Mutating a nanobody against a phage gp6-like head-tail connector protein

The starting design is a nanobody (VHH) that sits against the helices of a phage gp6-like head-tail connector protein from the Rhizobium/Agrobacterium group. All structures and binding outcomes here are computed predictions, not measurements.

Target sequence: MASVSLAEAKAHLRVDYPEDDAYVSTLINAAEGYISEIGVPTDKLASPPVKHAALLLVGHWFAFREAAAEKPPQAIAFGVDALVQPFREVSF

Starting design: QVQLVESGGGLVQAGASLRLSCAASGSFASYRNPIMGWYRQAPGKQRELVAAIQIGSGDTNYADSVKGRFTISRDRAKNMVYLQMNSLKPEDTAVYYCNFMHVLGLPLYQSWGQGTQVTVSS

Predicted starting complex, target first:
């Protein structure tokens, strides 16, 4: 179950129409799936910085869908990493 | 690389049913929870998402225009995704594309099939 709501994502994207709801929900799932894969436990997905990282990914992918999708720039990569690093369960 | 092959399209009358299949092959080893789905494109229109399923969790998303009529499902053992299309309407006429979506590092990687035509006559 997604911690970022469709309404939150649509507000971030500044989208007020319903035609892309299924696609936006799919992107939310992709973003949170990635964040979990890199070590953020499920109970931390609702944390505000982690939700913002998911929104950065959704925002980038949504914009590039309309402009013939491109790889995210390194600035997005660094922003996501910085937001989620404190919540990752990697110990050394 | 993931390769996708669609099948099951055709010409049908309004109100009929069709079942689309998508076979995925290739290297999946690093893809823990990919999303697969169906998009469609009618002539002169943008490609739009019809239905998606997160392979690991089974979570689904549907376009409003197909809710209650279309059902996406998966067979993980066979690497297959299906779209059951019931109560077909002429406005469902389009080329239907299978899509494989996953995050590889940070990029959102997508792979597309070549498409299968669905034509619904009145």
């Amino acid at each position: 179950m997604a911690s970022v709501s469709l309404a939150e994502a649509k507000a971030h994207l500044r989208v007020d129409y319903p035609e892309d709801d299924a696609y936006v929900s799919t992107l939310i799932n992709a973003a949170e799936g990635y964040i979990s894969e890199i070590g953020v436990p499920t109970d931390k997905l609702a944390s505000p910085p982690v939700k913002h990282a998911a929104l950065l990914l959704v925002g980038h992918w949504f914009a590039f869908r309309e402009a013939a999708a491109e790889k995210p720039p390194q600035a997005i990569a660094f922003g996501v990493d910085a937001l989620v690093q404190p919540f990752r369960e990697v110990s050394f | 690389q993931v390769q996708l092959v669609e099948s099951g399209g055709g010409l049908v009358q309004a109100g009929a049913s069709l079942r689309l299949s998508c076979a995925a092959s290739g290297s999946f080893a690093s893809y823990r929870n990919p999303i697969m789905g169906w998009y469609r494109q009618a002539p002169g229109k943008q490609r739009e998402l019809v239905a998606a399923i997160q392979i690991g969790s089974g979570d689904t998303n549907y376009a409003d225009s197909v809710k209650g009529r279309f059902t996406i499902s998966r067979d993980r053992a066979k690497n297959m995704v299906y779209l059951q299309m019931n109560s077909l309407k002429p406005e469902d006429t389009a080329v239907y594309y299978c899509n494989f979506m996953h995050v590889l590092g940070l990029p959102l990687y997508q792979s597309w099939g070549q498409g299968t035509q669905v034509t619904v006559s009145s």

Residues are numbered sequentially along each chain, not by an antibody scheme. The binder's framework residues Y39 and L49 rest on target Y23, while I35 in its CDR1 loop and A52 and N61 in its CDR2 gather around target T26. The binder's CDR3 reaches target Y34, W61 and the loop around P72. Every mutation is made in the binder, on the running best, which at first is the starting design.

Problem 1. L108Y puts tyrosine in place of a CDR3 leucine that rests against target W61. Would this swap improve predicted binding?

Solution. No, it is a setback. The variant cannot be placed reliably on the target, so crowding by the larger ring is only a guess.

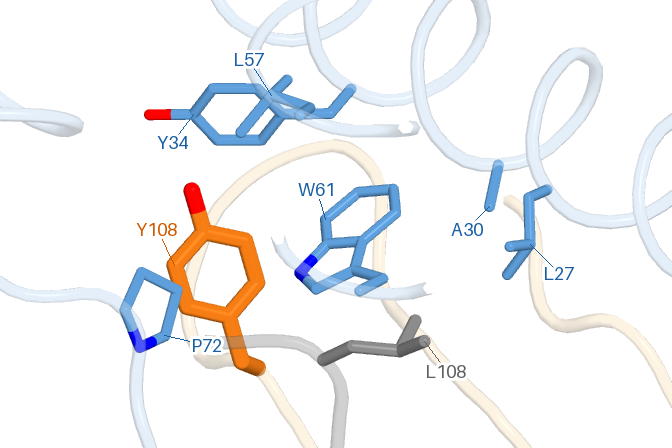
L108Y overlaid on the earlier pose near target L27 and W61, with the old side chain gray, the new one orange and target residues blue. Each close-up shows one of several predicted models, with close polar atoms joined by dashes; the text goes by what most predictions agree on, which may be fewer bonds.

Problem 2. Binder P107, in CDR3, lies against target K71 and P72. Does P107T leave predicted binding intact?

Solution. Yes, and it improves it greatly, so P107T is carried forward. Threonine meets target A69 instead, and binder L106 gains contact with target L57. Removing the rigid proline may let CDR3 settle more closely.

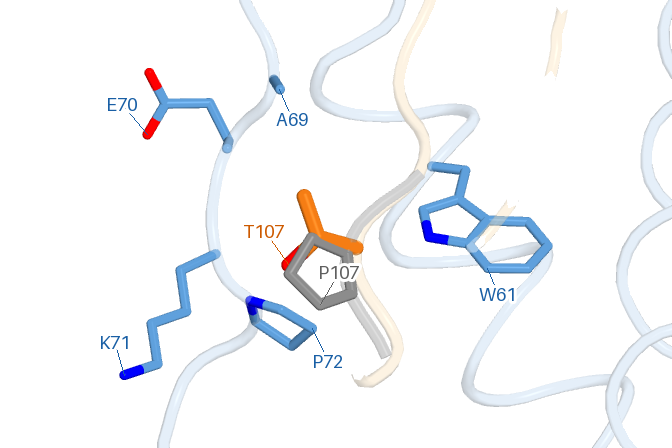
P107T beside target W61 and the loop from A69 to P72.

Problem 3. Binder R32, in CDR1, touches target E37 and hydrogen-bonds to its backbone. Is R32N expected to outperform the running best?

Solution. No, they perform alike, and arginine stays. Asparagine also touches and hydrogen-bonds to E37, suggesting that a positive charge is unnecessary here.

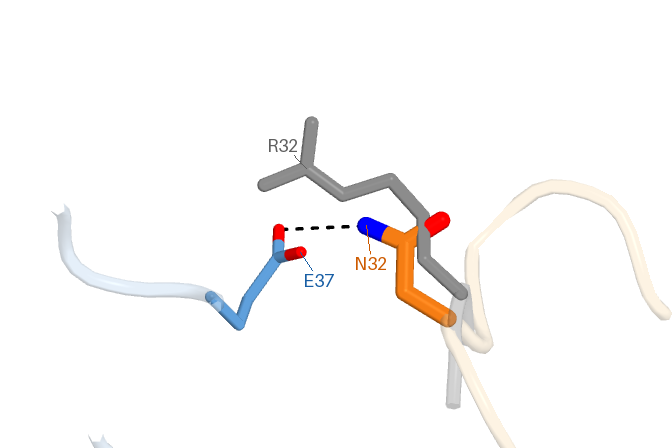
R32N next to target E37.

Problem 4. L108N places a polar amide where the CDR3 leucine meets target W61. Would adopting it improve modelled binding?

Solution. No, it is a setback. Asparagine still touches W61, and binder M101 picks up target L27. The amide resembles leucine in shape but is probably a poorer partner for an aromatic surface.

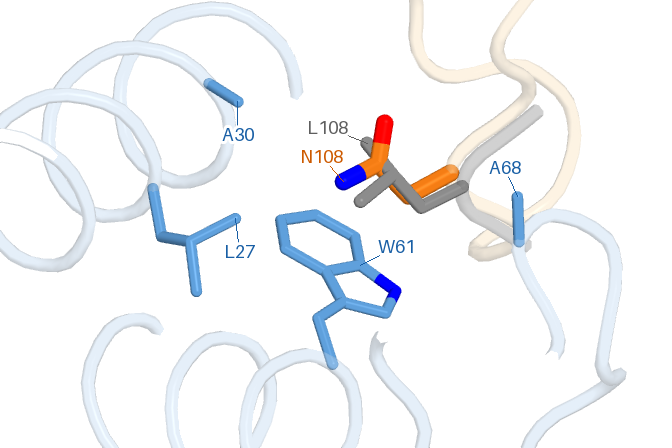
L108N among target L27, A30, W61 and A68.

Problem 5. Binder V103, in CDR3, nestles against target Y34 and W61. Does V103W leave predicted binding intact?

Solution. No, it impairs binding severely. Tryptophan touches target A30 but loses both aromatic partners, and a new hydrogen bond from binder Q110 to the backbone of target R65 does not compensate. The space seems too small for it.

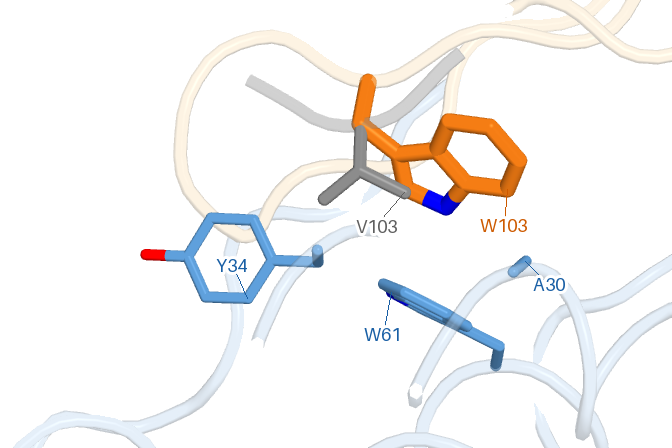
V103W with target A30, Y34 and W61.

Problem 6. L108Y again replaces the leucine lying on target W61, now with P107T present. Is this variant predicted to outperform the running best?

Solution. No, it underperforms badly. Tyrosine touches target L27 and W61 and hydrogen-bonds to target Y23, so the contacts alone do not explain the loss. Accommodating the ring may strain the fit.

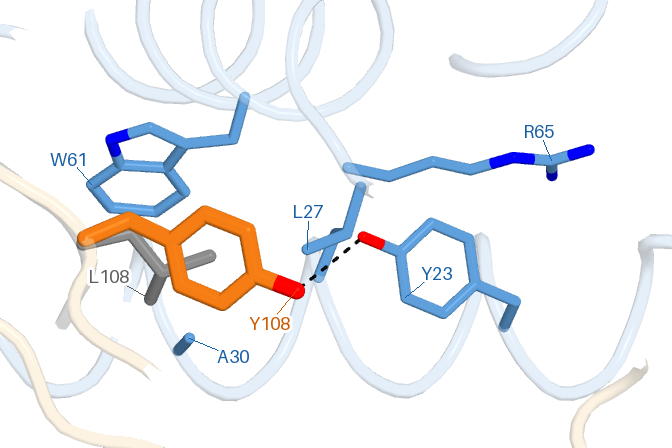
L108Y among target Y23, L27, W61 and R65.

Problem 7. Binder M101, in CDR3, only grazes target Y23, T26 and A30. Would switching to M101N improve computed binding?

Solution. No, it is a large setback, and no dependable bound arrangement emerges. Methionine may provide nonpolar filling that matters more than its light contacts suggest.

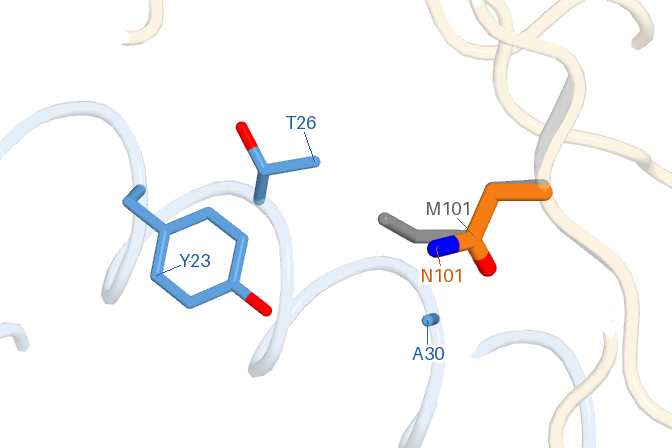
M101N overlaid on the earlier pose near target Y23, T26 and A30.

Problem 8. M101T puts a short, branched side chain where methionine brushes target Y23, T26 and A30. Does it leave predicted binding intact?

Solution. No, it impairs binding greatly. Threonine makes no lasting contact with the target, probably because it lacks methionine's reach.

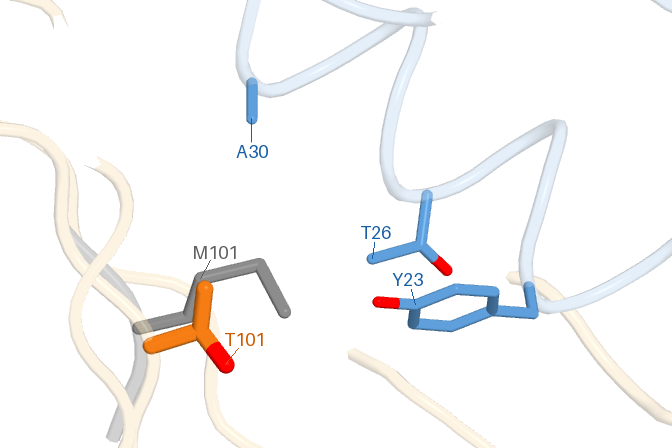
M101T facing target Y23, T26 and A30.

Problem 9. L108V shortens the CDR3 side chain on target W61 while keeping it nonpolar. Is it expected to outperform the running best?

Solution. No, it underperforms by a wide margin, although valine still touches W61. Being nonpolar appears insufficient: valine branches closer to the backbone than leucine and may fill the space poorly.

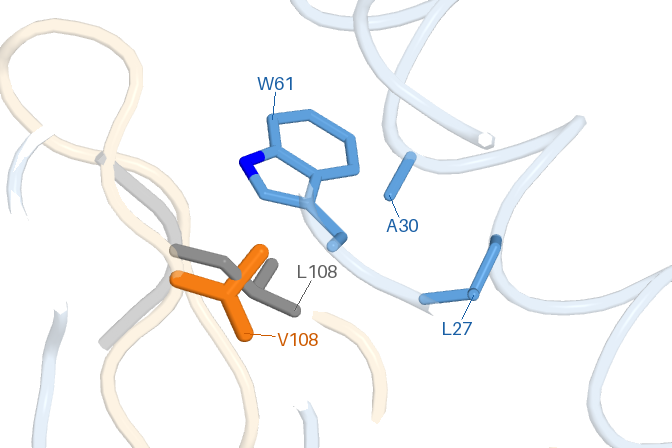
L108V beside target L27, A30 and W61.

Problem 10. Binder N61, in CDR2, contacts target A22 and S25 and hydrogen-bonds to target T26. Would taking N61S improve predicted binding?

Solution. No, it is a setback. Serine keeps only the A22 contact. It can form hydrogen bonds, but seems too short to make this one.

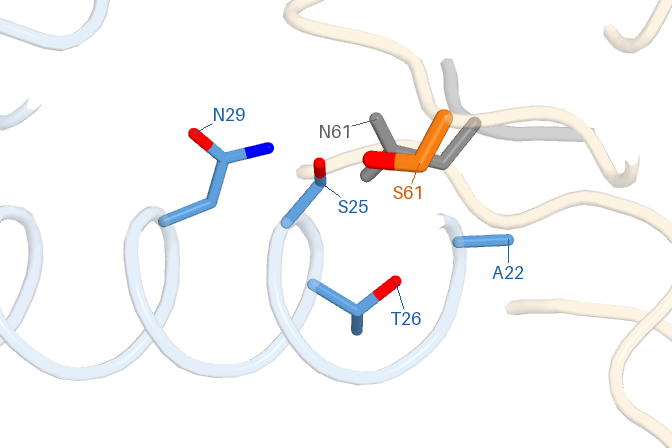
N61S along target A22, S25, T26 and N29.

Problem 11. L108T brings a small, hydroxyl-bearing side chain to leucine's place against target W61. Does it leave modelled binding intact?

Solution. No, it impairs binding severely, and the variant's placement is uncertain. Threonine shares valine's early branching and adds polarity, both likely drawbacks here.

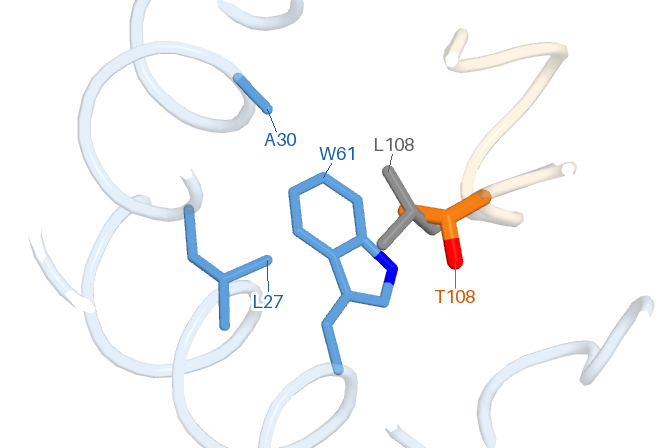
L108T near target L27, A30 and W61.

Problem 12. M101A trims the methionine skimming target Y23, T26 and A30 to a methyl group. Is it predicted to outperform the running best?

Solution. No, it underperforms greatly, and alanine holds no consistent contact. Since polar and nonpolar replacements both fare badly, lost length is the likely common cause.

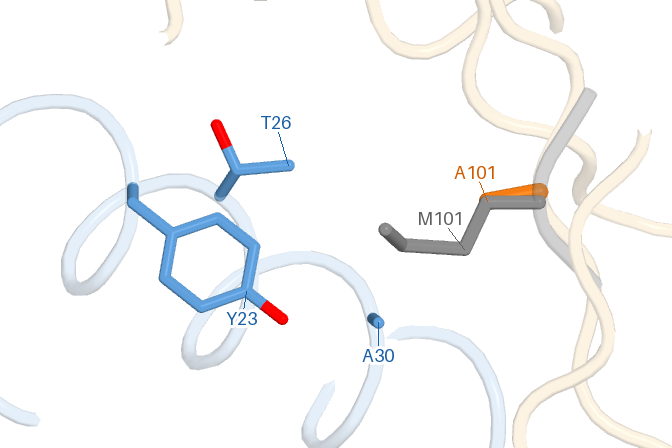
M101A opposite target Y23, T26 and A30.

Problem 13. Binder N33, in CDR1, lightly touches target G33. Would moving to N33E improve computed binding?

Solution. No, it is a lateral change, and asparagine stays. Glutamate finds no stable partner, suggesting that the original contact contributes little.

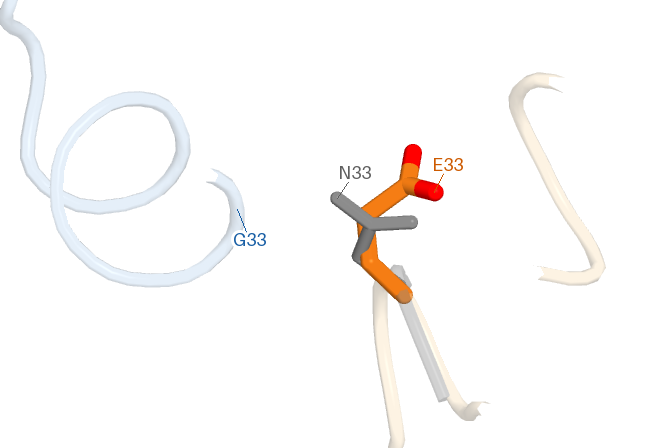
N33E near target G33.

Problem 14. Binder G105, in CDR3, makes glancing contact with target Y34. Does G105E leave predicted binding intact?

Solution. Yes, and it improves it, so G105E joins P107T in the running best. Glutamate also just grazes Y34, leaving the gain unexplained by contacts. Replacing a flexible glycine may steady the loop.

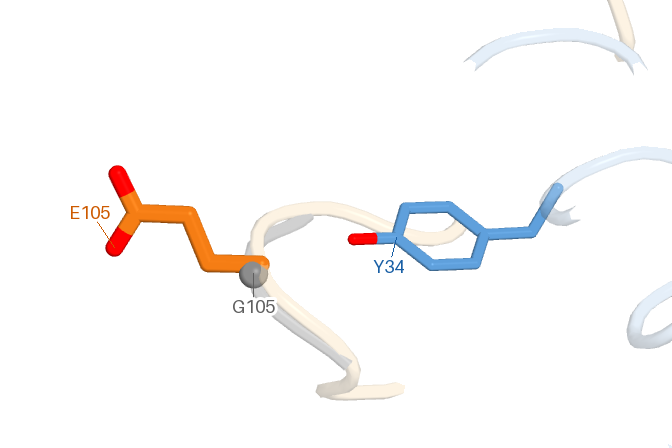
G105E beside target Y34.

Problem 15. Binder D59, in CDR2, brushes target M1 and N29. Is D59L expected to outperform the running best?

Solution. No, they perform alike, and aspartate stays. Leucine brushes the same residues, while binder N33 loses its packing and hydrogen bond with target G33. Position 59 may be too peripheral to reward a nonpolar side chain.

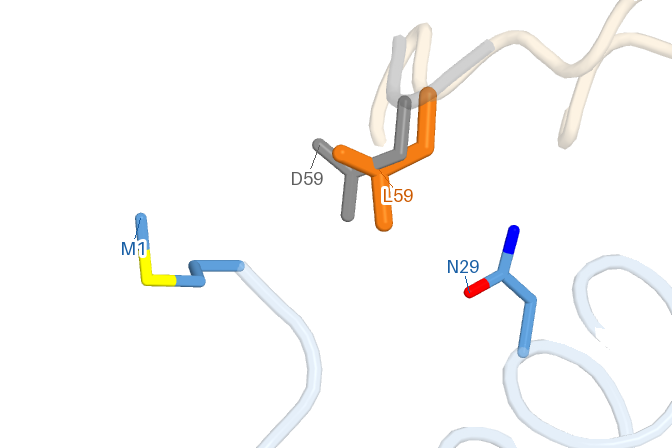
D59L with target M1 and N29.

Problem 16. Binder L106, in CDR3, sits among target Y34, L57, P72, A77 and V80, and its backbone hydrogen-bonds to target W61. Would swapping in L106G improve predicted binding?

Solution. No, it is a lateral change, and leucine stays. Glycine loses the packing, but its backbone bonds to both W61 and Y34. The added bond may offset the loss, or the side chain may matter less than it appears to.

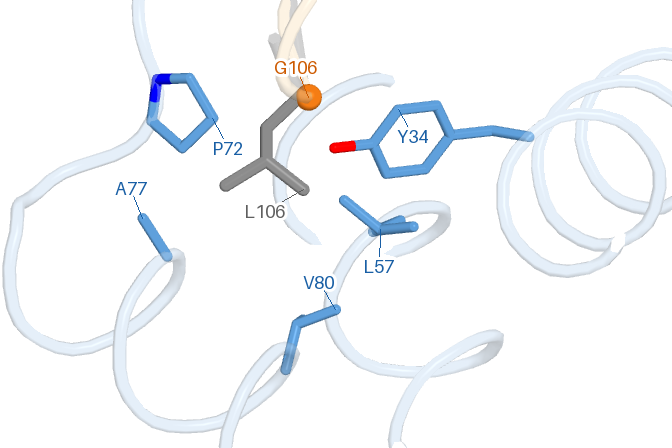
L106G among target Y34, L57, P72, A77 and V80.

Problem 17. L106I moves the branch point of that same leucine, amid target Y34, L57, P72, A77 and V80. Does it leave modelled binding intact?

Solution. Yes, essentially untouched, and the running best stands. Isoleucine keeps the backbone bond to target W61 and all the packing except V80, while binder Q54 loses its hydrogen bond to target N29. Side-chain shape seems unimportant here.

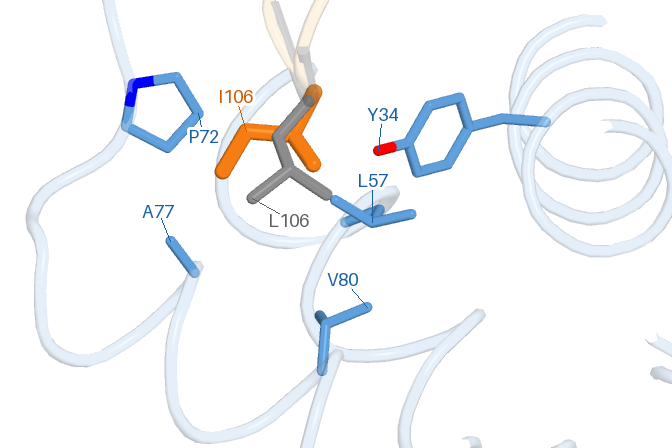
L106I surrounded by target Y34, L57, P72, A77 and V80.

Problem 18. Binder Q54, in CDR2, leans on target N29 and hydrogen-bonds to its backbone. Is Q54V predicted to outperform the running best?

Solution. Yes, it outperforms and is kept. Valine gives up the bond but still touches N29, while binder N61 gains packing with target A22, and binder V103 with target A30. A compact side chain may let the surfaces sit closer.

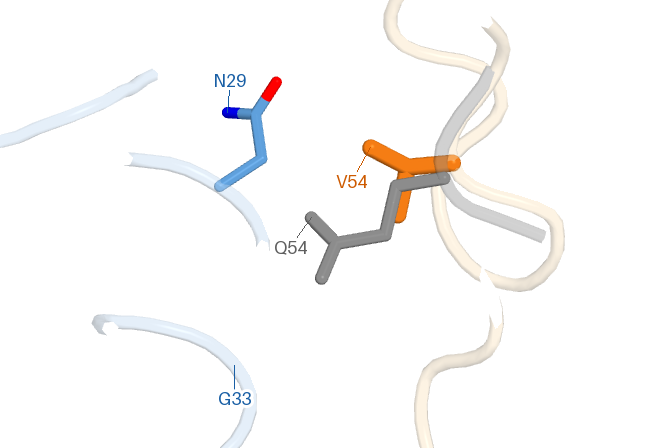
Q54V beside target N29 and G33.

The overall best is Q54V+G105E+P107T. It is predicted to bind far better than the starting design, with a confidently modelled interface.

Final design: QVQLVESGGGLVQAGASLRLSCAASGSFASYRNPIMGWYRQAPGKQRELVAAIVIGSGDTNYADSVKGRFTISRDRAKNMVYLQMNSLKPEDTAVYYCNFMHVLELTLYQSWGQGTQVTVSS

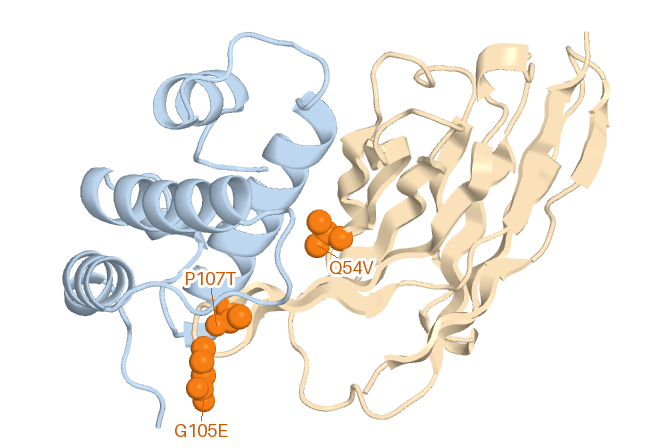
The final complex, with the target pale blue, the binder pale orange and the side chains of Q54V+G105E+P107T as orange spheres.

The predictions favor a binder that covers the target helix from A22 to Y34 and fits closely against target W61. In CDR3, they favor long, nonpolar M101, compact V103 and leucine at 108. In CDR2, they favor N61, whose amide hydrogen-bonds to target T26 and N29. Binder I35, Y39, L49 and A52 also line the helix, though no trial tests them.

The predicted gains come from a compact valine at binder position 54, glutamate in place of glycine at 105 and, most of all, threonine in place of proline at 107. Binder positions 32, 33, 59 and 106 tolerate the mutations tried, with the backbone bond from 106 to target W61 persisting in its variants. The predictions argue against shortening the binder's side chains at 61 or 101, putting a bulky ring at 103, or making 108 aromatic, polar or branched near the backbone.